# Side chains at a nanobody interface

The target is a DUF7661 domain-containing protein.

Target sequence: MRFDIYRRLQLDIEREAGQWAVYQSVAGKRVRAGEIVIPADVAEDELAAYLDDLYHEMARPGDSVTRVA

Starting nanobody, numbered sequentially rather than by an antibody scheme: QVQLVESGGGLVQPGGSLRLSCAASGFLIKYFVMNWVRQPPGKGLEWVSGISMSGSITTYADSVEGRFTIIRDNDKKMVYLQMTSLKTEDTAVYYCAKDKSGGTSINRDPRNLYSEGQGTQVTVSS

A model of the two together, with the target as the first chain:
Amino acid sequence: MRFDIYRRLQLDIEREAGQWAVYQSVAGKRVRAGEIVIPADVAEDELAAYLDDLYHEMARPGDSVTRVA
Amino acid sequence: QVQLVESGGGLVQPGGSLRLSCAASGFLIKYFVMNWVRQPPGKGLEWVSGISMSGSITTYADSVEGRFTIIRDNDKKMVYLQMTSLKTEDTAVYYCAKDKSGGTSINRDPRNLYSEGQGTQVTVSS
């Protein structure tokens, strides 16, 4: 799954061994974003809302978190 | 938008009790560590207490341990601070705070916490 955060960054999020694994794309390569922790019990359909709640201080009027893939 | 609204403060005598409330809205509170911080008159923010997402782990500043209890109700989107054996040095504006990092560990540094409410004044005086 891929999420766009406020049109400023993109995260790839996959379920791996019962945990959420978070990656960023850097120059076409996936890099583990280990500093971003998503609780394992966040549902897939809650990920966009969770990311919005995590990044809310970066948001400007009209910004949103969207799933793009 | 993240909104945190504190209430329940007031004027009490030393040895008294108060229960502070924090009404949270605009975010999924159940997925965040929640905290109380306070600002004594003329001083910076200090961390008071934190509570894990499920409520199973609670931590307290040394100055309040044994006297204060942090509680959360995720269904009602509420956080509470039950204060007993109040002292004059507990006089402060109290703020409810959301952890900025989204991790599961309780962060004791007020600079890593988000507080936006107006706070609730607690005054302990004879």
């Amino acid at each position: 799954m891929r999420f766009d955060i406020y049109r400023r960054l993109q995260l790839d999020i996959e379920r791996e061994a019962g945990q959420w694994a978070v990656y960023q794309s850097v120059a076409g390569k996936r890099v583990r974003a280990g500093e971003i922790v998503i609780p394992a019990d966040v549902a897939e359909d809650e990920l966009a809302a969770y990311l919005d709640d995590l990044y809310h201080e970066m948001a400007r009027p009209g910004d949103s978190v969207t799933r793009v893939a | 938008q993240v909104q945190l609204v504190e209430s329940g403060g007031g004027l009490v005598q030393p040895g008294g009790s108060l229960r502070l409330s924090c009404a949270a809205s605009g975010f999924l509170i159940k997925y965040f560590v929640m905290n109380w911080v306070r600002q004594p008159p003329g001083k910076g923010l200090e961390w008071v207490s934190g509570i894990s997402m499920s409520g199973s782990i609670t931590t307290y500043a040394d100055s309040v341990e044994g006297r204060f209890t942090i509680i959360r109700d995720n269904d009602k989107k509420m956080v509470y601070l039950q204060m007993t054996s109040l002292k004059t040095e507990d006089t402060a504006v109290y703020y409810c705070a959301k952890d900025k990092s989204g991790g599961t560990s309780i962060n004791r540094d007020p600079r890593n916490l988000y507080s936006e409410g107006q706070g609730t004044q607690v005054t302990v005086s004879s």

All structures and binding outcomes here are computed, not measured.

## In and around the CDR3 loop

Grafting S105E onto the starting nanobody loosens its predicted grip on the target. Binder S105 has no steady contact with the target, and the glutamate design cannot be placed with confidence. The change adds length and negative charge, but the contacts do not explain the loss. The starting design remains the incumbent, the best so far, on which each new design is built.

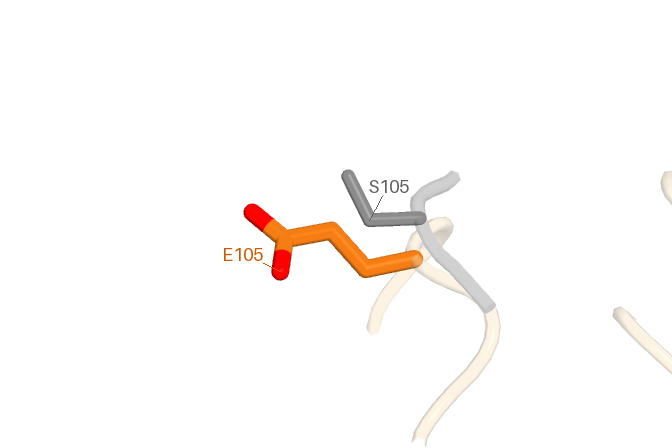
S105E overlaid on the earlier pose, with the old side chain gray and the new one orange; target residues, blue in other close-ups, are too distant to appear. Here and below, any dashes link polar atoms that lie close in one sampled model; the text follows the consensus of the predictions, so the two can differ.

F27Y and G102A, applied together, yield a far looser predicted binder. In the incumbent, F27 rests against target D53 and the backbone of G102 hydrogen-bonds to target Y50. The changes add only a hydroxyl and a methyl group, yet no reliable pose emerges. Either could be responsible, and neither is kept.

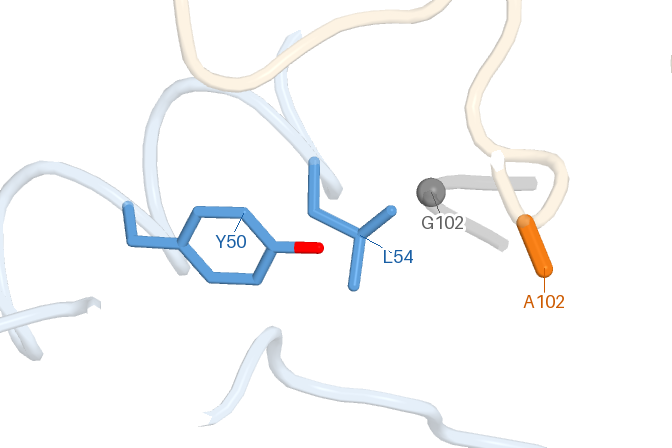
G102A overlaid on the earlier pose, beside target Y50 and L54.

Following K100R, predicted binding is essentially unaltered. Lysine and arginine both lie against target E57 and form a salt bridge with it, so either positive side chain seems to serve in this setting. The incumbent keeps K100.

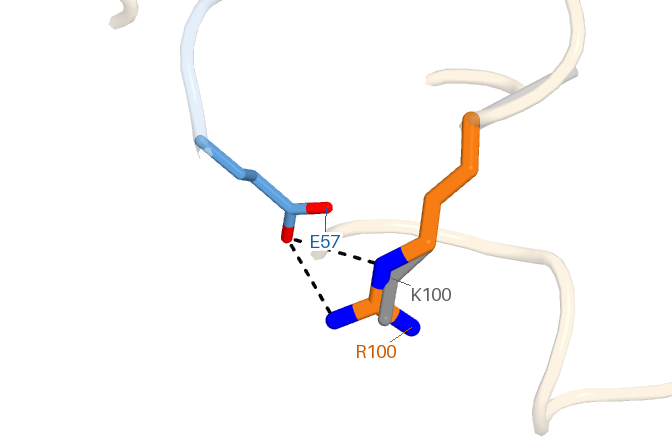
K100R beside target E57.

Carrying S101L, the modelled complex appears more stable than the incumbent. Leucine, like serine before it, only grazes target L54, but binder T104 now settles against target P39. The larger, nonpolar side chain may help indirectly, by shifting how the loop sits. This design becomes the incumbent.

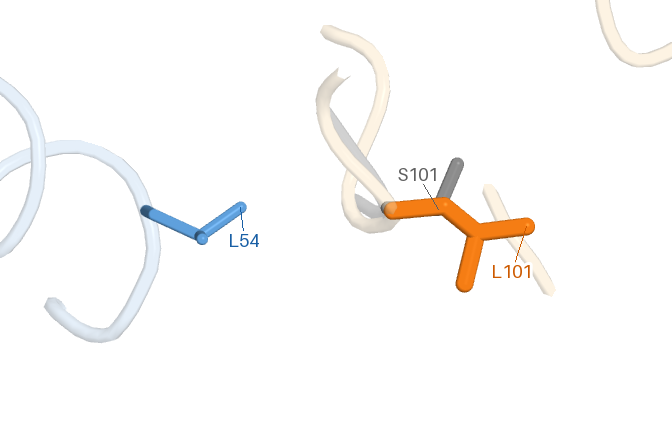
S101L beside target L54.

Grafting L101Q onto the incumbent greatly loosens its predicted grip. L101 makes only glancing contact with target L54, yet glutamine leaves the complex without a dependable pose. Leucine outranks both polar residues tried here, which suggests that hydrophobic character matters even where direct contact is light. L101 stays.

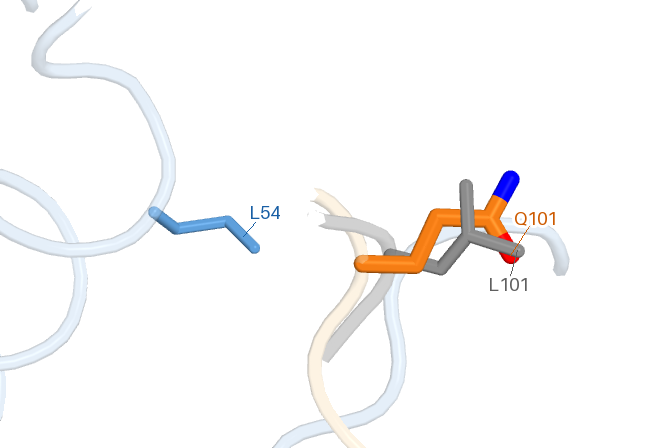
L101Q beside target L54.

## Along the target's helical surface

Y31I, applied to this binder, yields a far looser predicted complex. Binder Y31 lies against target D41, V42, E46 and Y50, and hydrogen-bonds to E46 and the backbone of D41. The isoleucine design has no trustworthy pose. Isoleucine is hydrophobic, but it lacks the broad ring and the hydroxyl that probably let tyrosine suit this partly polar site. Y31 is retained.

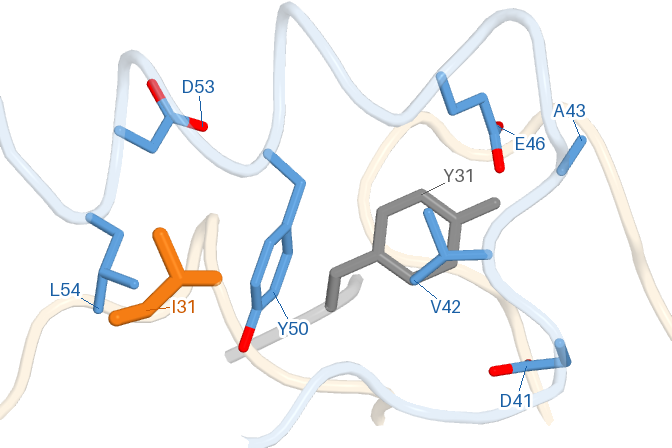
Y31I among target D41, V42, A43, E46, Y50, D53 and L54.

Following L28Y and Y114N, predicted binding is sharply reduced. In the incumbent, L28 touches target A49 and hydrogen-bonds through its backbone to target D53, while Y114 lies against target H56 and E57. The new design cannot be positioned reliably. Crowding at position 28 and loss of the ring at 114 are both plausible causes, and both changes are dropped.

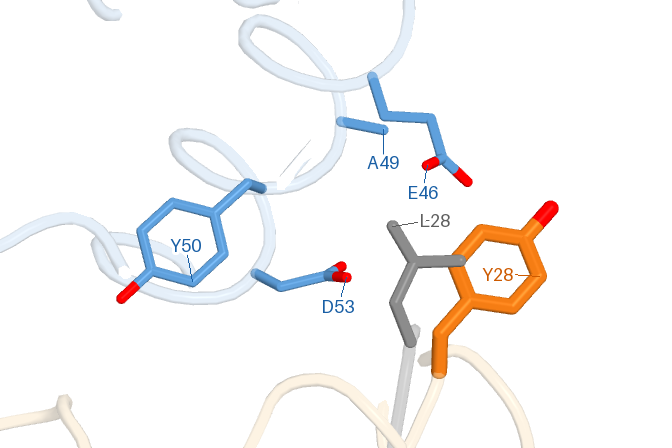
L28Y overlaid on the earlier pose, with target E46, A49, Y50 and D53.

Carrying K100R, now alongside L101, the modelled complex appears more stable than the incumbent and replaces it. Arginine keeps lysine's packing and salt bridge with target E57, so the contacts do not account for the gain. The same change is neutral next to S101, which suggests that the value of arginine's broad charged group depends on the surrounding loop.

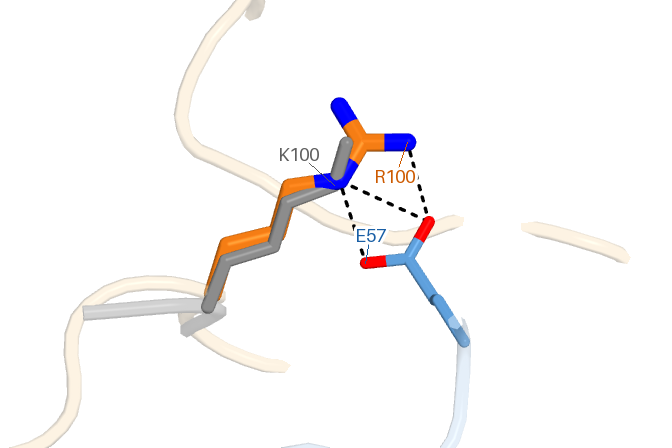
K100R with target E57.

## Around target P39 and Y50

Grafting M53L onto the incumbent greatly improves its predicted grip. Both methionine and leucine at binder position 53 press against P39 in a target loop. Leucine is branched and less flexible, so it may fit the nonpolar proline ring more snugly or give up less freedom on binding. L53 is carried forward.

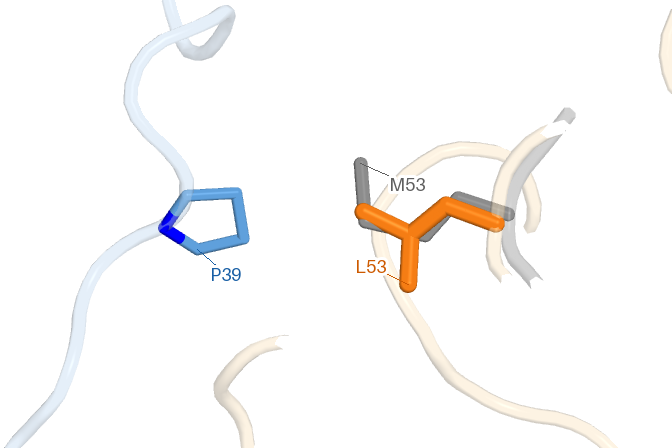
M53L beside target P39.

F32L, applied to this binder, yields a far looser complex in the prediction. Binder F32 nestles against target Y50, D53 and L54, whereas the leucine design finds no convincing pose. Both side chains are nonpolar, so the site probably depends on the reach and flat face of the ring. The incumbent keeps F32.

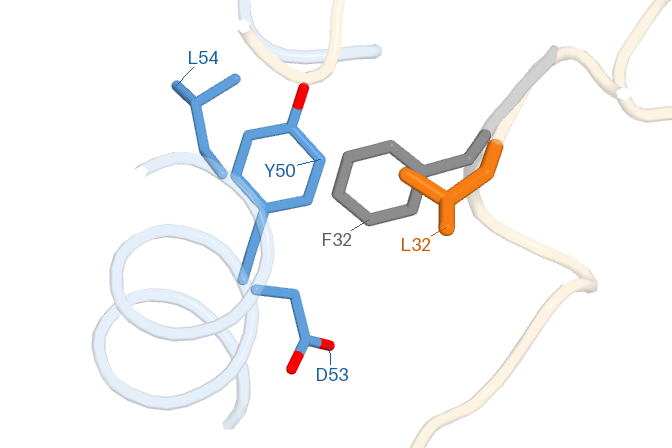
F32L overlaid on the earlier pose, with target Y50, D53 and L54.

Following G103Q, predicted binding falls steeply. In the incumbent, the backbone of G103 hydrogen-bonds to target Y50 and to the backbone of target V37. Q103 holds no steady contact, and binder T104 loses target P39, although binder Y31 now reaches that proline. Glycine probably permits a close approach or a backbone shape that glutamine cannot match, and it stays.

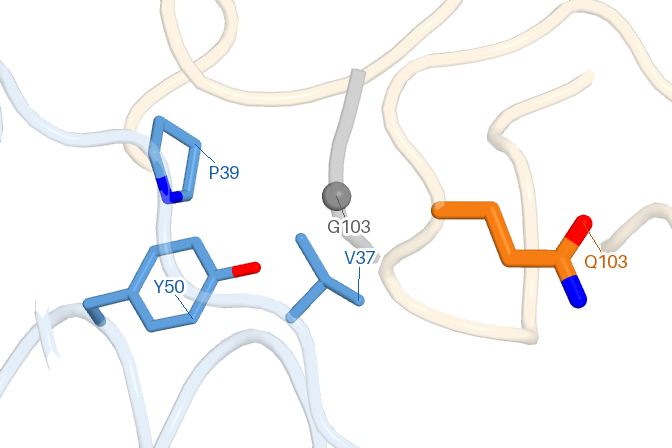
G103Q with target V37, P39 and Y50.

Carrying G102Y, the modelled complex appears far less stable than the incumbent. G102 in the current design just brushes target V37, Y50 and L54, and with tyrosine the pose becomes uncertain. Light contact need not mean spare room: a large ring may collide with the target or distort the loop. The change is discarded.

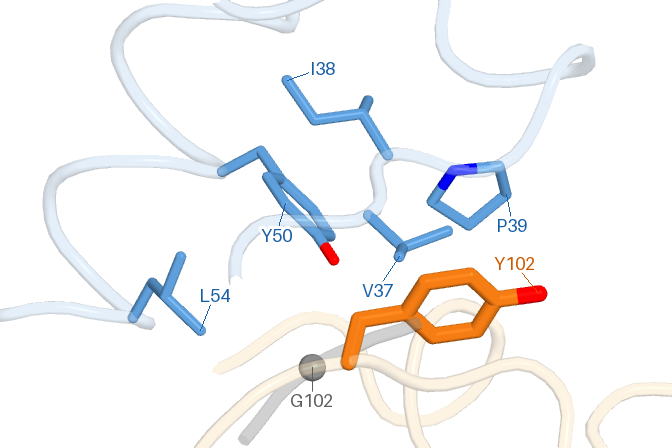
G102Y among target V37, I38, P39, Y50 and L54.

## CDR1 and CDR3 across the interface

Grafting F27R onto the incumbent greatly weakens its predicted grip. Arginine trades the ring's contact with target D53 for a salt bridge to target D52, and binder E116 gains a hydrogen bond to target H56. Meanwhile, binder K98 and G103 lose their hydrogen bonds to target H56 and Y50 respectively, and binder R100 loses its packing against target E57. The new charge pair apparently comes at the cost of the wider fit, so F27 stays.

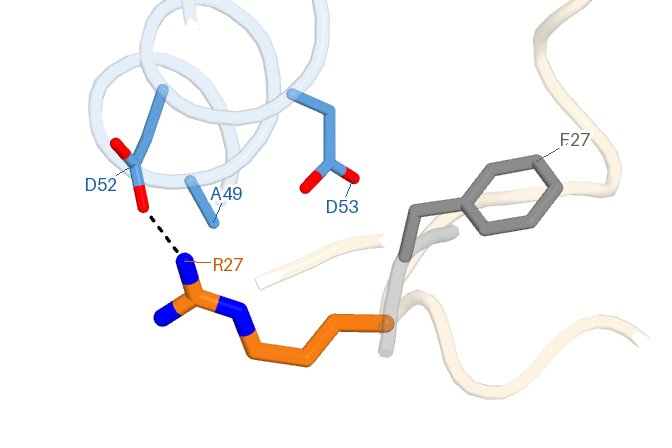
F27R with target A49, D52 and D53.

I29F and S105E, applied together, yield a tighter predicted binder, and both pass into the new incumbent. Neither position contacts the target steadily before or after, but binder L28 gains packing against target Y50. F29 may adjust the loop that holds its neighbor L28. Although S105E alone is unfavorable in the starting design, the background now differs and I29F is never tested alone, so the credit belongs to the pair.

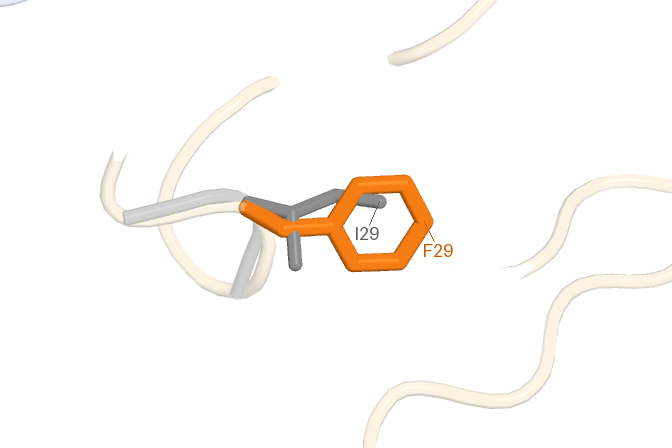
I29F, with no target residue near enough to be drawn.

Following F27K, predicted binding is much reduced. Where phenylalanine rests on target D53, lysine leans on target A49 and hydrogen-bonds to D53 through its own backbone. The binder's N-terminus rearranges: V2 leaves target H56, Q1 and Q3 engage it, and Q3 also hydrogen-bonds to target D53. Binder Y31 and R100 lose their packing on target E46 and E57 respectively. As with arginine, replacing the ring seems to unsettle distant contacts, and the incumbent stands.

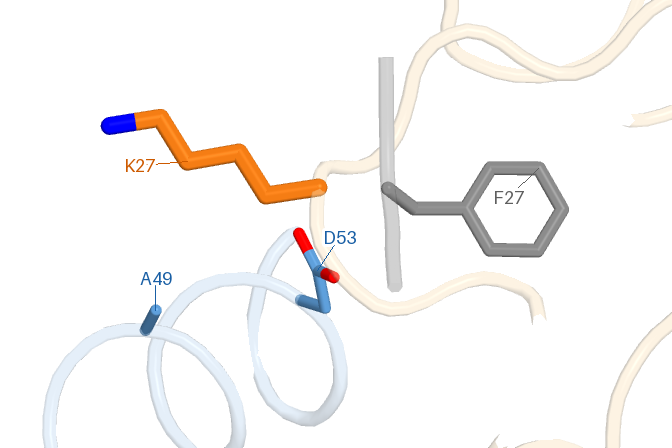
F27K with target A49 and D53.

Carrying T104F, the modelled complex appears less stable than the incumbent. Phenylalanine preserves threonine's contact with target P39 and also reaches target V37, so lost packing does not explain the result. Its bulk may strain the neighboring glycine-rich stretch of the binder. T104 is kept.

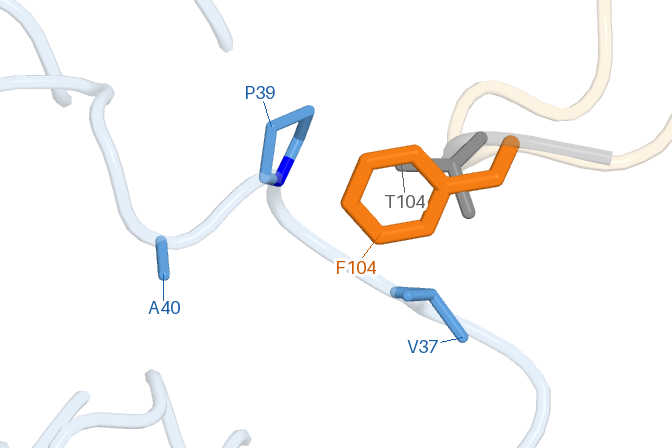
T104F with target V37, P39 and A40.

Grafting F27N and K98A onto the incumbent loosens its predicted grip severely. The changes remove the ring that lies on target D53 and the lysine that hydrogen-bonds to target H56 and the D53 backbone. No reliable pose remains. Other designs show that position 27 is sensitive, but the cost of K98A cannot be separated out. Neither change is adopted.

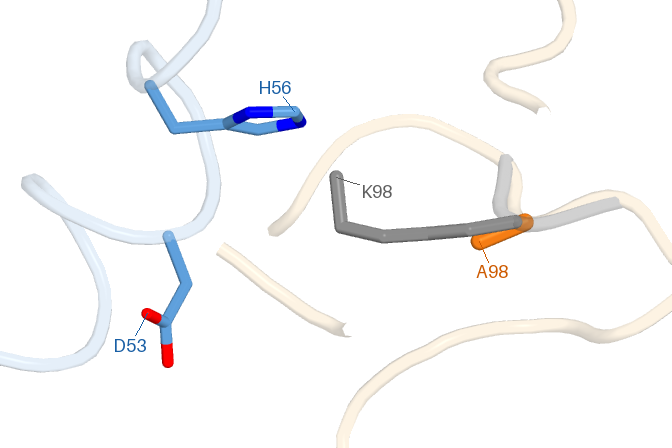
K98A overlaid on the earlier pose, with target D53 and H56.

Y31N and Y114N, applied together, yield a far looser predicted binder. In the incumbent, Y31 spans target D41, V42, E46 and Y50, and Y114 covers target H56 and E57. With both replaced, the binder cannot be placed confidently. Asparagine can form hydrogen bonds but probably lacks the reach and surface of tyrosine. The share of each change is unknown, and both tyrosines stay.

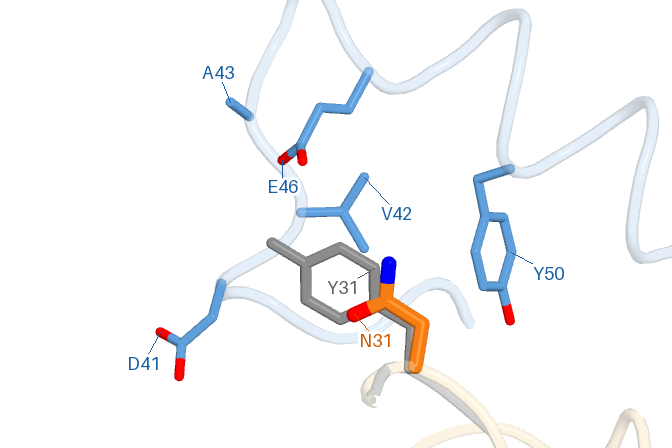
Y31N overlaid on the earlier pose, with target D41, V42, A43, E46 and Y50.

## The whole interface

The best design overall carries I29F, M53L, K100R, S101L and S105E. It is predicted to bind far better than the start, and its interface is modelled with confidence.

Final sequence: QVQLVESGGGLVQPGGSLRLSCAASGFLFKYFVMNWVRQPPGKGLEWVSGISLSGSITTYADSVEGRFTIIRDNDKKMVYLQMTSLKTEDTAVYYCAKDRLGGTEINRDPRNLYSEGQGTQVTVSS

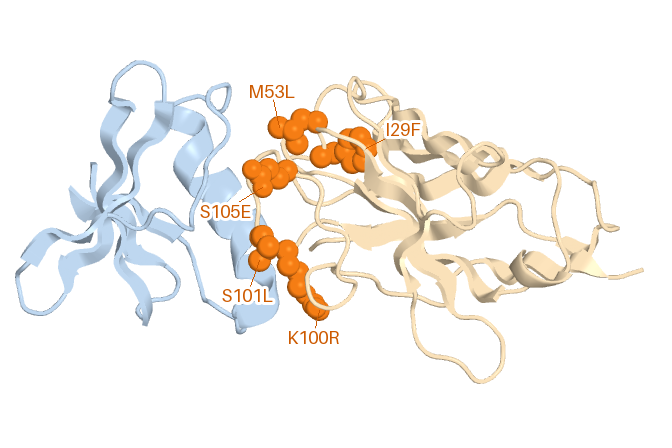
The final complex, with the target pale blue, the binder pale orange and the side chains that differ from the start as orange spheres.

Against the target's helical surface, the predictions favor aromatic side chains: binder F27 on target D53, F32 on target Y50, D53 and L54, and Y31 reaching from target E46 and Y50 to the loop at D41. Binder L28 adds contact with target A49 and Y50. Near target H56 and E57, the favored design has a positive residue at 100, preferably arginine when L101 is present, together with V2, K98 and Y114. The individual contributions of V2, L28, K98 and Y114 are untested.

At the target loop containing V37 and P39, the predictions favor a compact fit, with leucine at binder position 53, glycines at 102 and 103, and threonine over phenylalanine at 104. They also favor L101 and the pairing of F29 with E105, although these have little or no direct contact. They disfavor positive side chains at 27, aliphatic substitutes for the rings at 31 and 32, polar residues at 101, and extra bulk from 102 to 104.